Side-chain swaps in a nanobody against a SWIM-type domain protein

The starting design was a 120-residue nanobody modelled against a SWIM-type domain-containing protein from Opitutae, possibly just one domain of it.

Target: MFSAAKDAMASRAAQAYLNNRIARYGRLQELRIDSRARTMEGTCLLDGERTPITIQVERYEISERDGAKYLTMHRCRCARPWLQNLLRDFVEGRSVELPAWAAAAL

Starting nanobody: EVQLVESGGGLVQPGGSLRLSCTTSTSISSIYYLGWYRQAPGKQRELVASIFSTGSKNYADSMKGRFTISRDNARNTVFLEMNNLTTEDTAVYYCNAVILLSSTYLDDYWGQGTQVTVSS

This is the structural model for those sequences.
């Protein structure tokens, strides 16, 4: 089910932005955002891997400070235990600044 | 390749007004996002105002309703009207355009900037 509430172009902008940020590690092939449930799911092909992995963010928050928007991801899940541990240790709970044009989909 | 040319900057007294213009070399109706940013010496570049292809507008809270963003599609121009200027508004103002090429690619363009100086 697509999230029609957040404009298809805004979803494409968010995916393109994230792709640019992870380019050293892999490529985000698909990004699905549910802005009502505050969830997202990304399908990512990591460099050196043959099979894409799915990373689920079971809850995210958008906050604003001094006119800047920030993304915080909670409860990141994936099928590879080492990657899930890495996401829990280094990604969950951390705020990342987003440009306004990338945040529009969230 | 898209070029952005800012104009309208200059010296103005406190309480004064300026209108900045940013003219694009491509059709403005095909641009996903147009934004005005500013950078004062020693400060980080900050968003002032933006307008999406849908017409939705955003303003930084610190502008206190003093600034208005608008666009003229026929002239491929986006404007920033700045009123009740103070010395804290002194900065180089930059035009930014984001064009979506696909879900994987975007182009992000910046102008060279126009100086706004608010001084007695």
């Amino acid at each position: 089910m697509f999230s029609a509430a957040k404009d298809a172009m805004a979803s494409r902008a968010a995916q393109a932005y994230l792709n640019n940020r992870i380019a050293r590690y892999g490529r985000l092939q698909e990004l699905r955002i549910d802005s009502r449930a505050r969830t997202m799911e990304g399908t990512c092909l990591l460099d050196g891997e043959r099979t894409p992995i799915t990373i689920q963010v079971e809850r995210y928050e958008i906050s604003e400070r001094d006119g800047a928007k920030y993304l915080t991801m909670h409860r990141c899940r994936c099928a590879r235990p080492w990657l899930q541990n890495l996401l829990r240790d280094f990604v969950e709970g951390r705020s990342v600044e987003l440009p306004a044009w990338a945040a529009a989909a969230l | 390749e898209v070029q952005l040319v800012e104009s309208g900057g200059g010296l103005v007294q406190p309480g004064g007004s300026l209108r900045l213009s940013c003219t694009t070399s491509t059709s403005i109706s095909s641009i996903y996002y147009l934004g005005w940013y500013r950078q004062a010496p020693g400060k980080q570049r900050e968003l002032v105002a933006s307008i999406f292809s849908t017409g939705s507008k955003n303003y930084a809270d610190s502008m206190k309703g003093r600034f208005t963003i608008s666009r003229d599609n026929a002239r491929n121009t986006v404007f920033l009207e700045m009123n009740n200027l103070t010395t804290e508004d002194t900065a180089v103002y930059y035009c930014n355009a984001v064009i979506l090429l696909s879900s994987t690619y975007l182009d992000d363009y910046w102008g060279q900037g126009t100086q706004v100086t608010v001084s007695s």

Numbering is sequential along each chain, with no antibody scheme. All structures and binding effects here were computed, not observed in experiments.

The nanobody sat across two helical patches of the target, one spanning M9 to A16 and the other around W101. Its Y32 and Y33 (CDR1), F52 (CDR2), and V98 and L106 (CDR3) surrounded that tryptophan, while L100 and S103 lay along the other patch. Each trial was built on the best design so far, called the reference. Swapped residues are always the nanobody's.

1. Y32->N/Y33->F. Y32 had rested on target M9, A10, A13 and W101, hydrogen bonding to the W101 backbone, and Y33 also touched W101. Relative to the starting design, the predicted association was far weaker. No reliable pose emerged. Asparagine probably could not cover the surface tyrosine had, though either swap could have contributed.

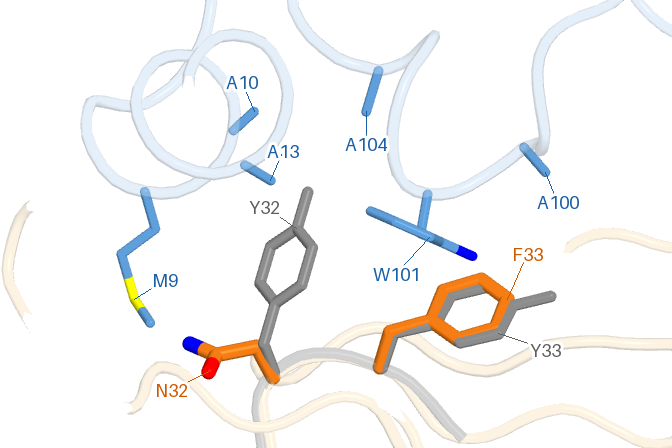
Y32->N/Y33->F overlaid on the earlier pose near target M9, A13 and W101, with old side chains gray, new ones orange and target residues blue. Only one of the repeated predictions is pictured each time, with dashes for its possible hydrogen bonds; the text counts only contacts that most of the models share.

2. N96->Y/V98->W. N96 had only grazed target W101, while V98 sat against it. Following these swaps, the modelled complex was much less stable. Its geometry was uncertain, but two added aromatics may have overcrowded the space beside W101.

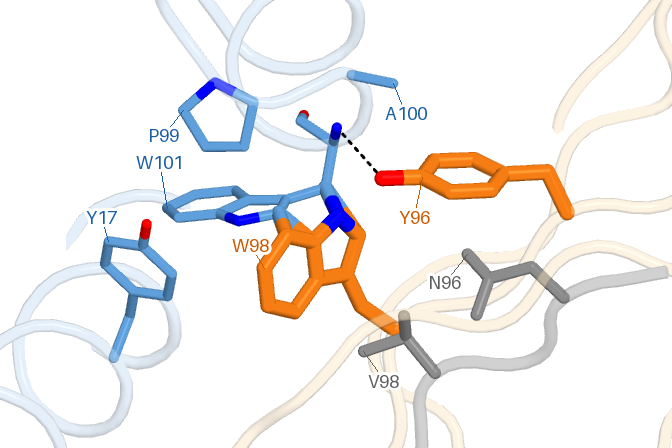
N96->Y/V98->W near target Y17, A100 and W101.

3. F52->H/L100->K. F52 had covered target W101 and A104, and L100 lay on target M9, R12 and A13. Predicted affinity dropped steeply. The nanobody found no dependable placement. Both swaps put polar groups on largely nonpolar surface, and lysine may also have been repelled by R12.

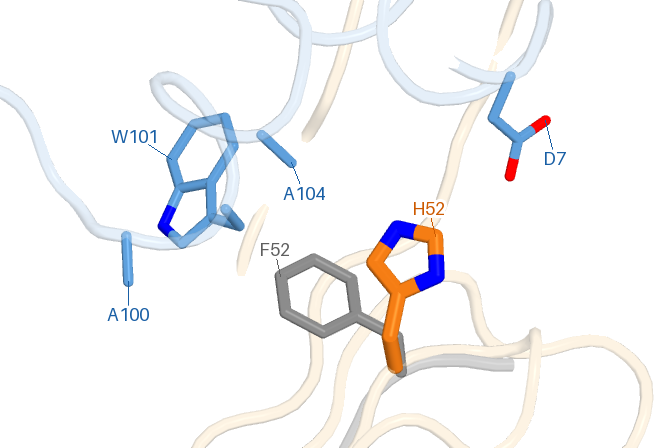
F52->H overlaid on the earlier pose near target W101 and A104.

4. T104->N/L106->F. T104 had brushed target A16 and N19, and L106 leaned on target A16 and W101. What followed was a large enhancement in predicted binding, and this became the reference. F106 additionally reached target Y17 and N20, while N104 made only glancing contacts. T54 picked up target K6, although Y32 lost its hydrogen bond and target A10, and L100 lost target M9. The broader ring plausibly filled the space between the helices, but its effect was not isolated.

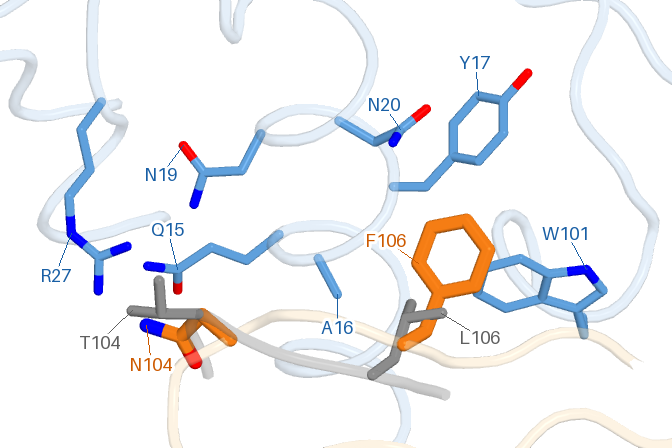
T104->N/L106->F among target A16, Y17, N19, N20 and W101.

5. S103->T/F106->L. S103 had no persistent contact in this reference, while F106 spanned target A16, Y17, N20 and W101. The pair weakened the computed association. T103 made a backbone hydrogen bond with target A16. L106 kept most of the ring's partners but met N20 only through a backbone hydrogen bond, and T54 left target K6. This suggested a preference for the larger side chain at 106.

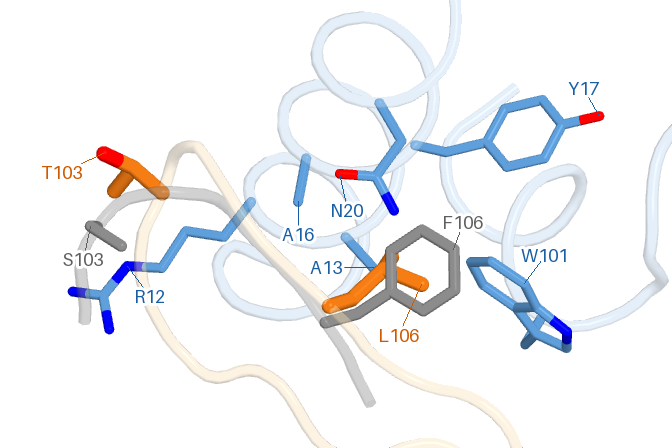
S103->T/F106->L near target A16, Y17, N20 and W101.

6. Y33->L/Y105->L. Y33 had lain against target W101, and Y105 hydrogen bonded to target R27. The complex was predicted to be far less stable. Without a trustworthy pose, it was unclear whether the lost ring at 33 or the lost hydrogen bond mattered more.

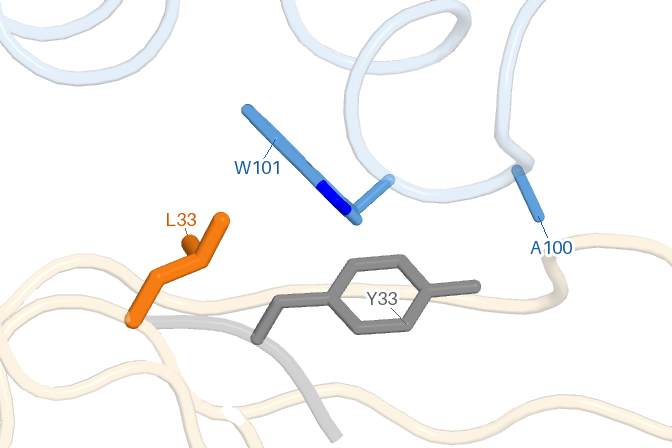
Y33->L beside target A100 and W101.

7. Y33->F/Y105->K. The same tyrosines were replaced, the partners of target W101 and R27. Predicted affinity increased, making this the new reference. F33 contacted target A100 as well as W101. K105 merely skimmed target A16, and N104 took up hydrogen bonding to R27. Neither tyrosine hydroxyl seemed essential, which pointed toward Y32->N as the trouble in trial 1 and Y33->L in trial 6.

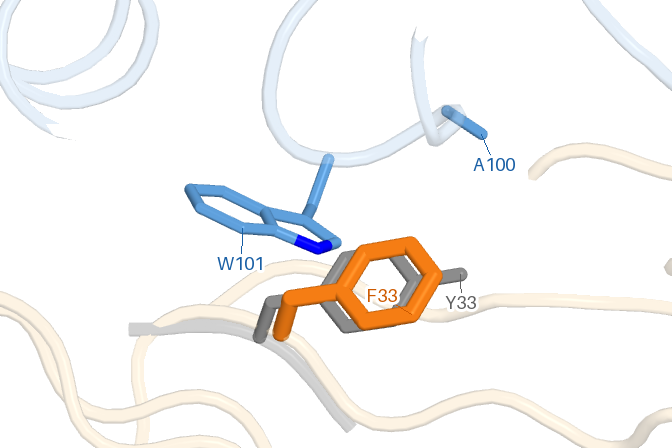
Y33->F beside target A100 and W101.

8. Y32->L/F33->L. Y32 had covered target M9, A13 and W101, and F33 target A100 and W101. Modelled binding was severely impaired. No convincing pose remained. Leucine kept both positions hydrophobic, so the flat shape and reach of the rings probably mattered too.

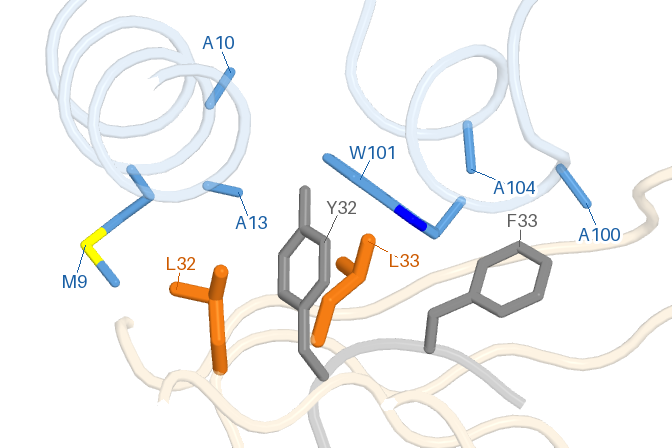
Y32->L/F33->L near target M9, A13, A100 and W101.

9. F33->L/S53->D. F33 had rested on target A100 and W101, while S53 scarcely reached target M9. Compared with the reference, the predicted association weakened greatly. The binding mode was unresolved. Losing the ring was again suspect, though a carboxylate near methionine could have added a desolvation cost.

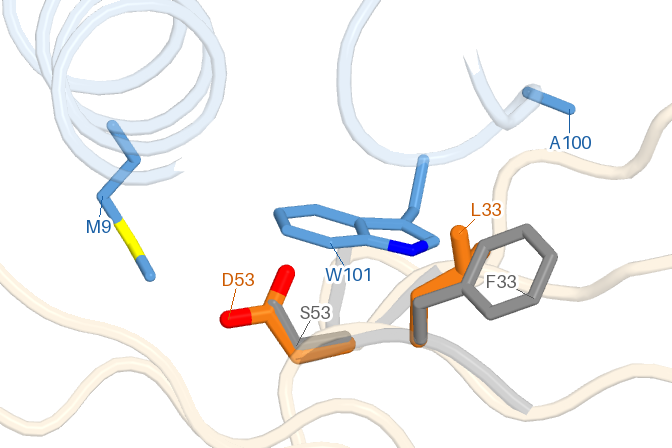
F33->L/S53->D overlaid on the earlier pose near target M9, A100 and W101.

10. S103->R/F106->G. In this reference S103 touched target Q15, and its backbone hydrogen bonded to target A16 and N19. F106 bridged target A16, Y17, N20 and W101. After the swaps, the computed complex was much less stable. R103 kept Q15 and the A16 bond and lay against target R12, bringing like charges together. G106 barely reached A16, so the space vacated by the ring was a likely cause.

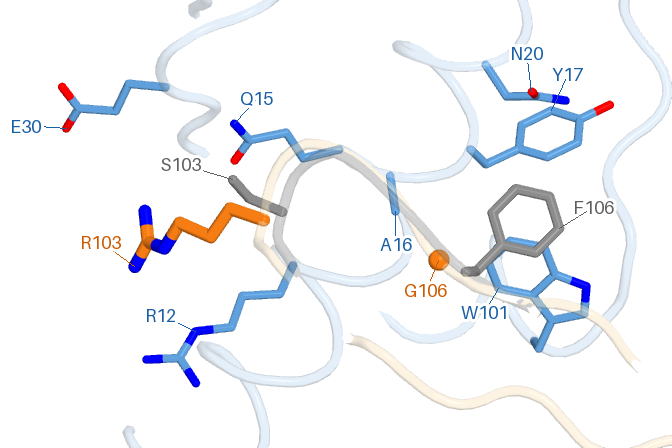
S103->R/F106->G near target R12, Q15, A16, Y17 and W101.

11. S103->D/N104->D. S103 had met target Q15, A16 and N19, and N104 hydrogen bonded to target N19 and R27. Predicted affinity held about level, so the reference stayed. Both aspartates formed salt bridges with R27, and D103 preserved serine's contacts, but D104 lost the N19 hydrogen bond. The attraction may have only repaid that loss and the cost of desolvating the charges.

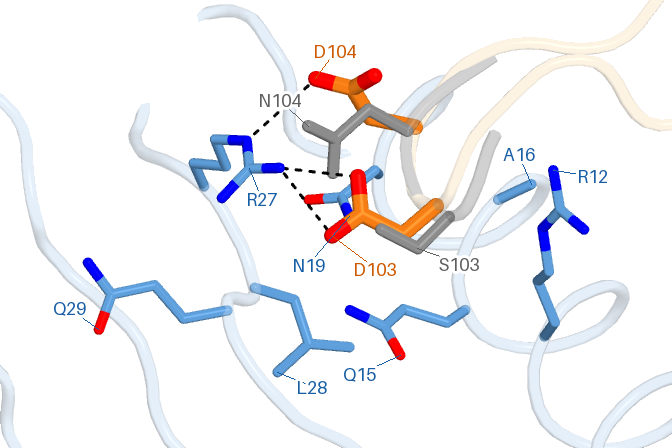
S103->D/N104->D near target Q15, N19 and R27.

12. F52->L/L100->I. F52 had sat on target W101 and A104, and L100 by now only on target A13. There was essentially no net effect on predicted binding, and neither swap was kept. L52 lost W101, while I100 reached it and target R12. Y32 also regained its hydrogen bond to the W101 backbone, and framework L47 met target A100. Gains and losses may have cancelled.

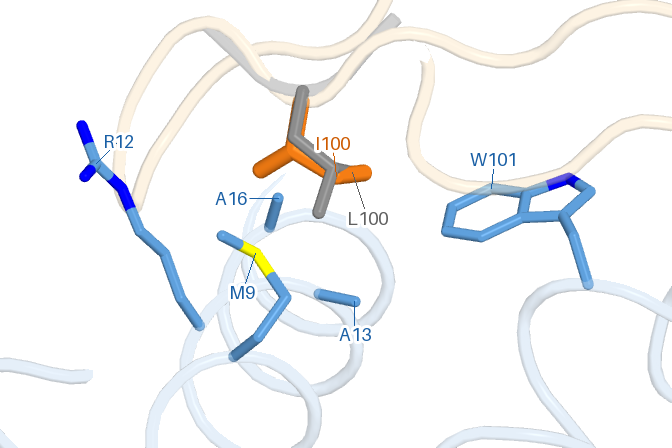
L100->I near target R12, A13 and W101.

13. Y32->N/S103->N. Y32 had lain across target M9, A13 and W101, and S103 along target Q15, A16 and N19. These swaps greatly weakened the modelled association. The nanobody shifted, leaving N32 just brushing target M9 and R12, and N103 with a backbone hydrogen bond to target R27. F52 slid off W101, and N104 lost its bond to R27. As in trial 1, Y32 looked like an anchor.

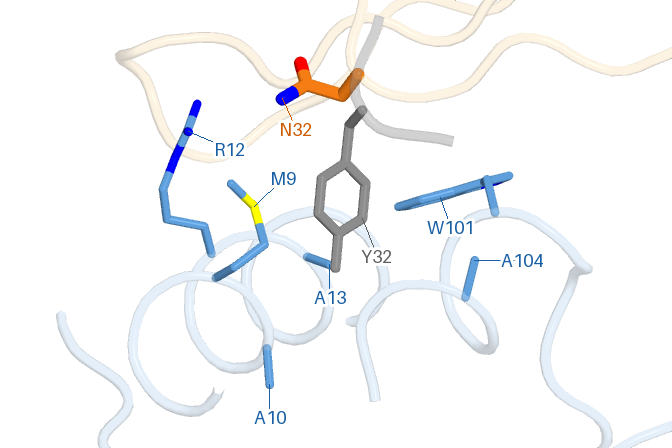
Y32->N near target M9, R12, A13 and W101.

14. L100->R/F106->P. L100 had touched target A13, and F106 target A16, Y17, N20 and W101. The resulting complex was predicted to be far less stable. No clear pose was obtained. Arginine brought charge to a nonpolar spot, while proline removed the aromatic ring and may have distorted CDR3.

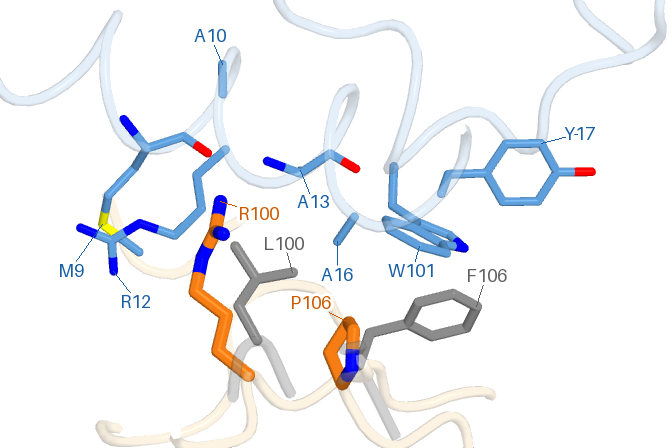
L100->R/F106->P overlaid on the earlier pose near target R12, A13, Y17 and W101.

15. Y32->T/F33->L. The two rings had together covered target M9, A13, A100 and W101. Computed affinity fell sharply. Both replacements made only faint contact, and the nanobody moved, with framework Y37 and L47 meeting target A100 and A104 while F52 lost its hold. The CDR1 rings apparently helped set the orientation.

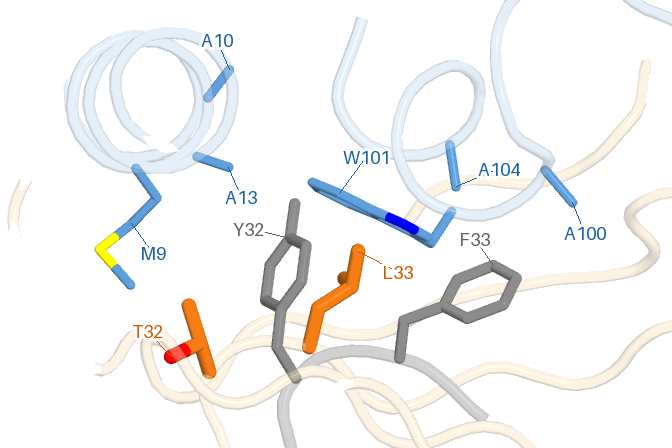
Y32->T/F33->L near target M9, A13, W101 and A104.

16. V98->Y/L100->R. V98 had abutted target W101, and L100 target A13. A major impairment of predicted binding followed. There was no credible pose to inspect, but crowding at 98 would fit trial 2, and an unwelcome charge at 100 would fit trials 3 and 14.

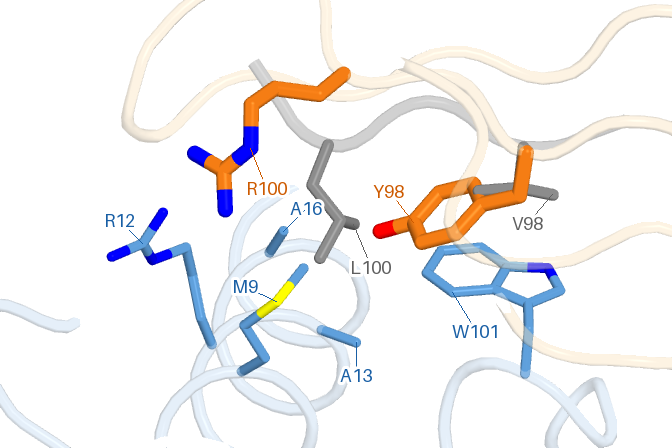
V98->Y/L100->R overlaid on the earlier pose near target R12, A13 and W101.

17. L100->I/S103->R. L100 had contacted only target A13, and S103 target Q15, A16 and N19. Relative to the reference, the predicted association strengthened, and both swaps were kept. I100 touched target R12, A13 and W101, this time with F52 still present. R103 retained serine's contacts and added packing against R12, which may have offset their like charges. Neither swap was tested alone, but the result implicated F106->G in trial 10.

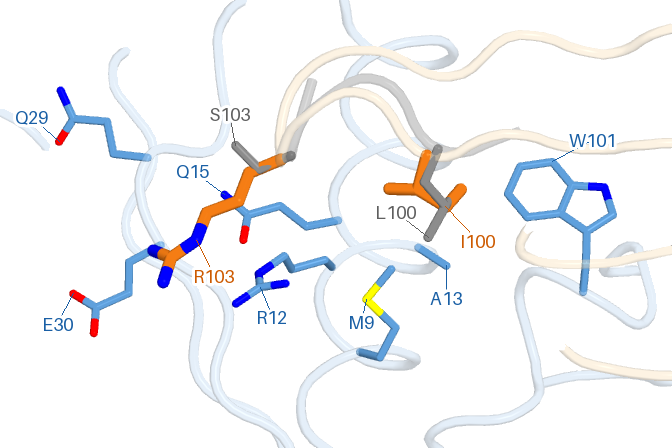
L100->I/S103->R near target R12, A13, Q15 and W101.

Trial 17 gave the best design overall, with a confidently modelled interface and far better predicted binding than the start. It carried Y33->F/L100->I/S103->R/T104->N/Y105->K/L106->F.

Final nanobody: EVQLVESGGGLVQPGGSLRLSCTTSTSISSIYFLGWYRQAPGKQRELVASIFSTGSKNYADSMKGRFTISRDNARNTVFLEMNNLTTEDTAVYYCNAVIILSRNKFDDYWGQGTQVTVSS

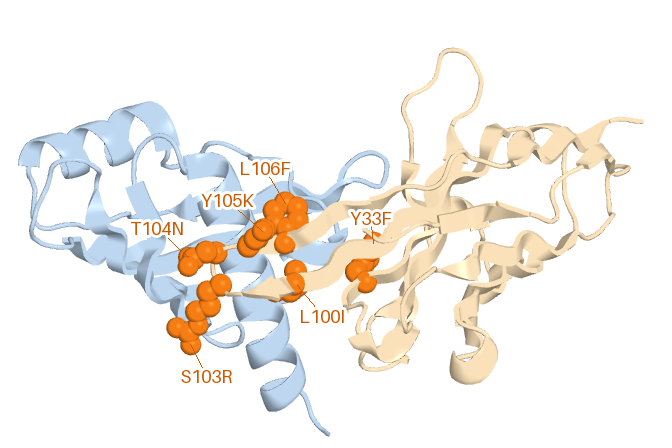
The final complex, with the target pale blue, the nanobody pale orange and side chains changed from the start as orange spheres.

The predictions favored enclosing target W101 in nonpolar side chains while covering the neighboring helix from M9 to N20. On the nanobody, that meant tyrosine at 32, an aromatic at 33, phenylalanine at 106, a compact valine at 98 and isoleucine or leucine at 100. Phenylalanine stayed at 52, although leucine was tolerated alongside I100. The polar edge around target Q15, N19 and R27 was more permissive: 103 accommodated serine, aspartate or arginine while keeping its backbone hydrogen bonds, and 104 took asparagine or aspartate, though added salt bridges brought no net gain. Since all swaps came in pairs, these preferences are inferences, but the models argued against losing the rings at 32, 33 or 106, adding bulk at 98, or placing a positive charge at 100.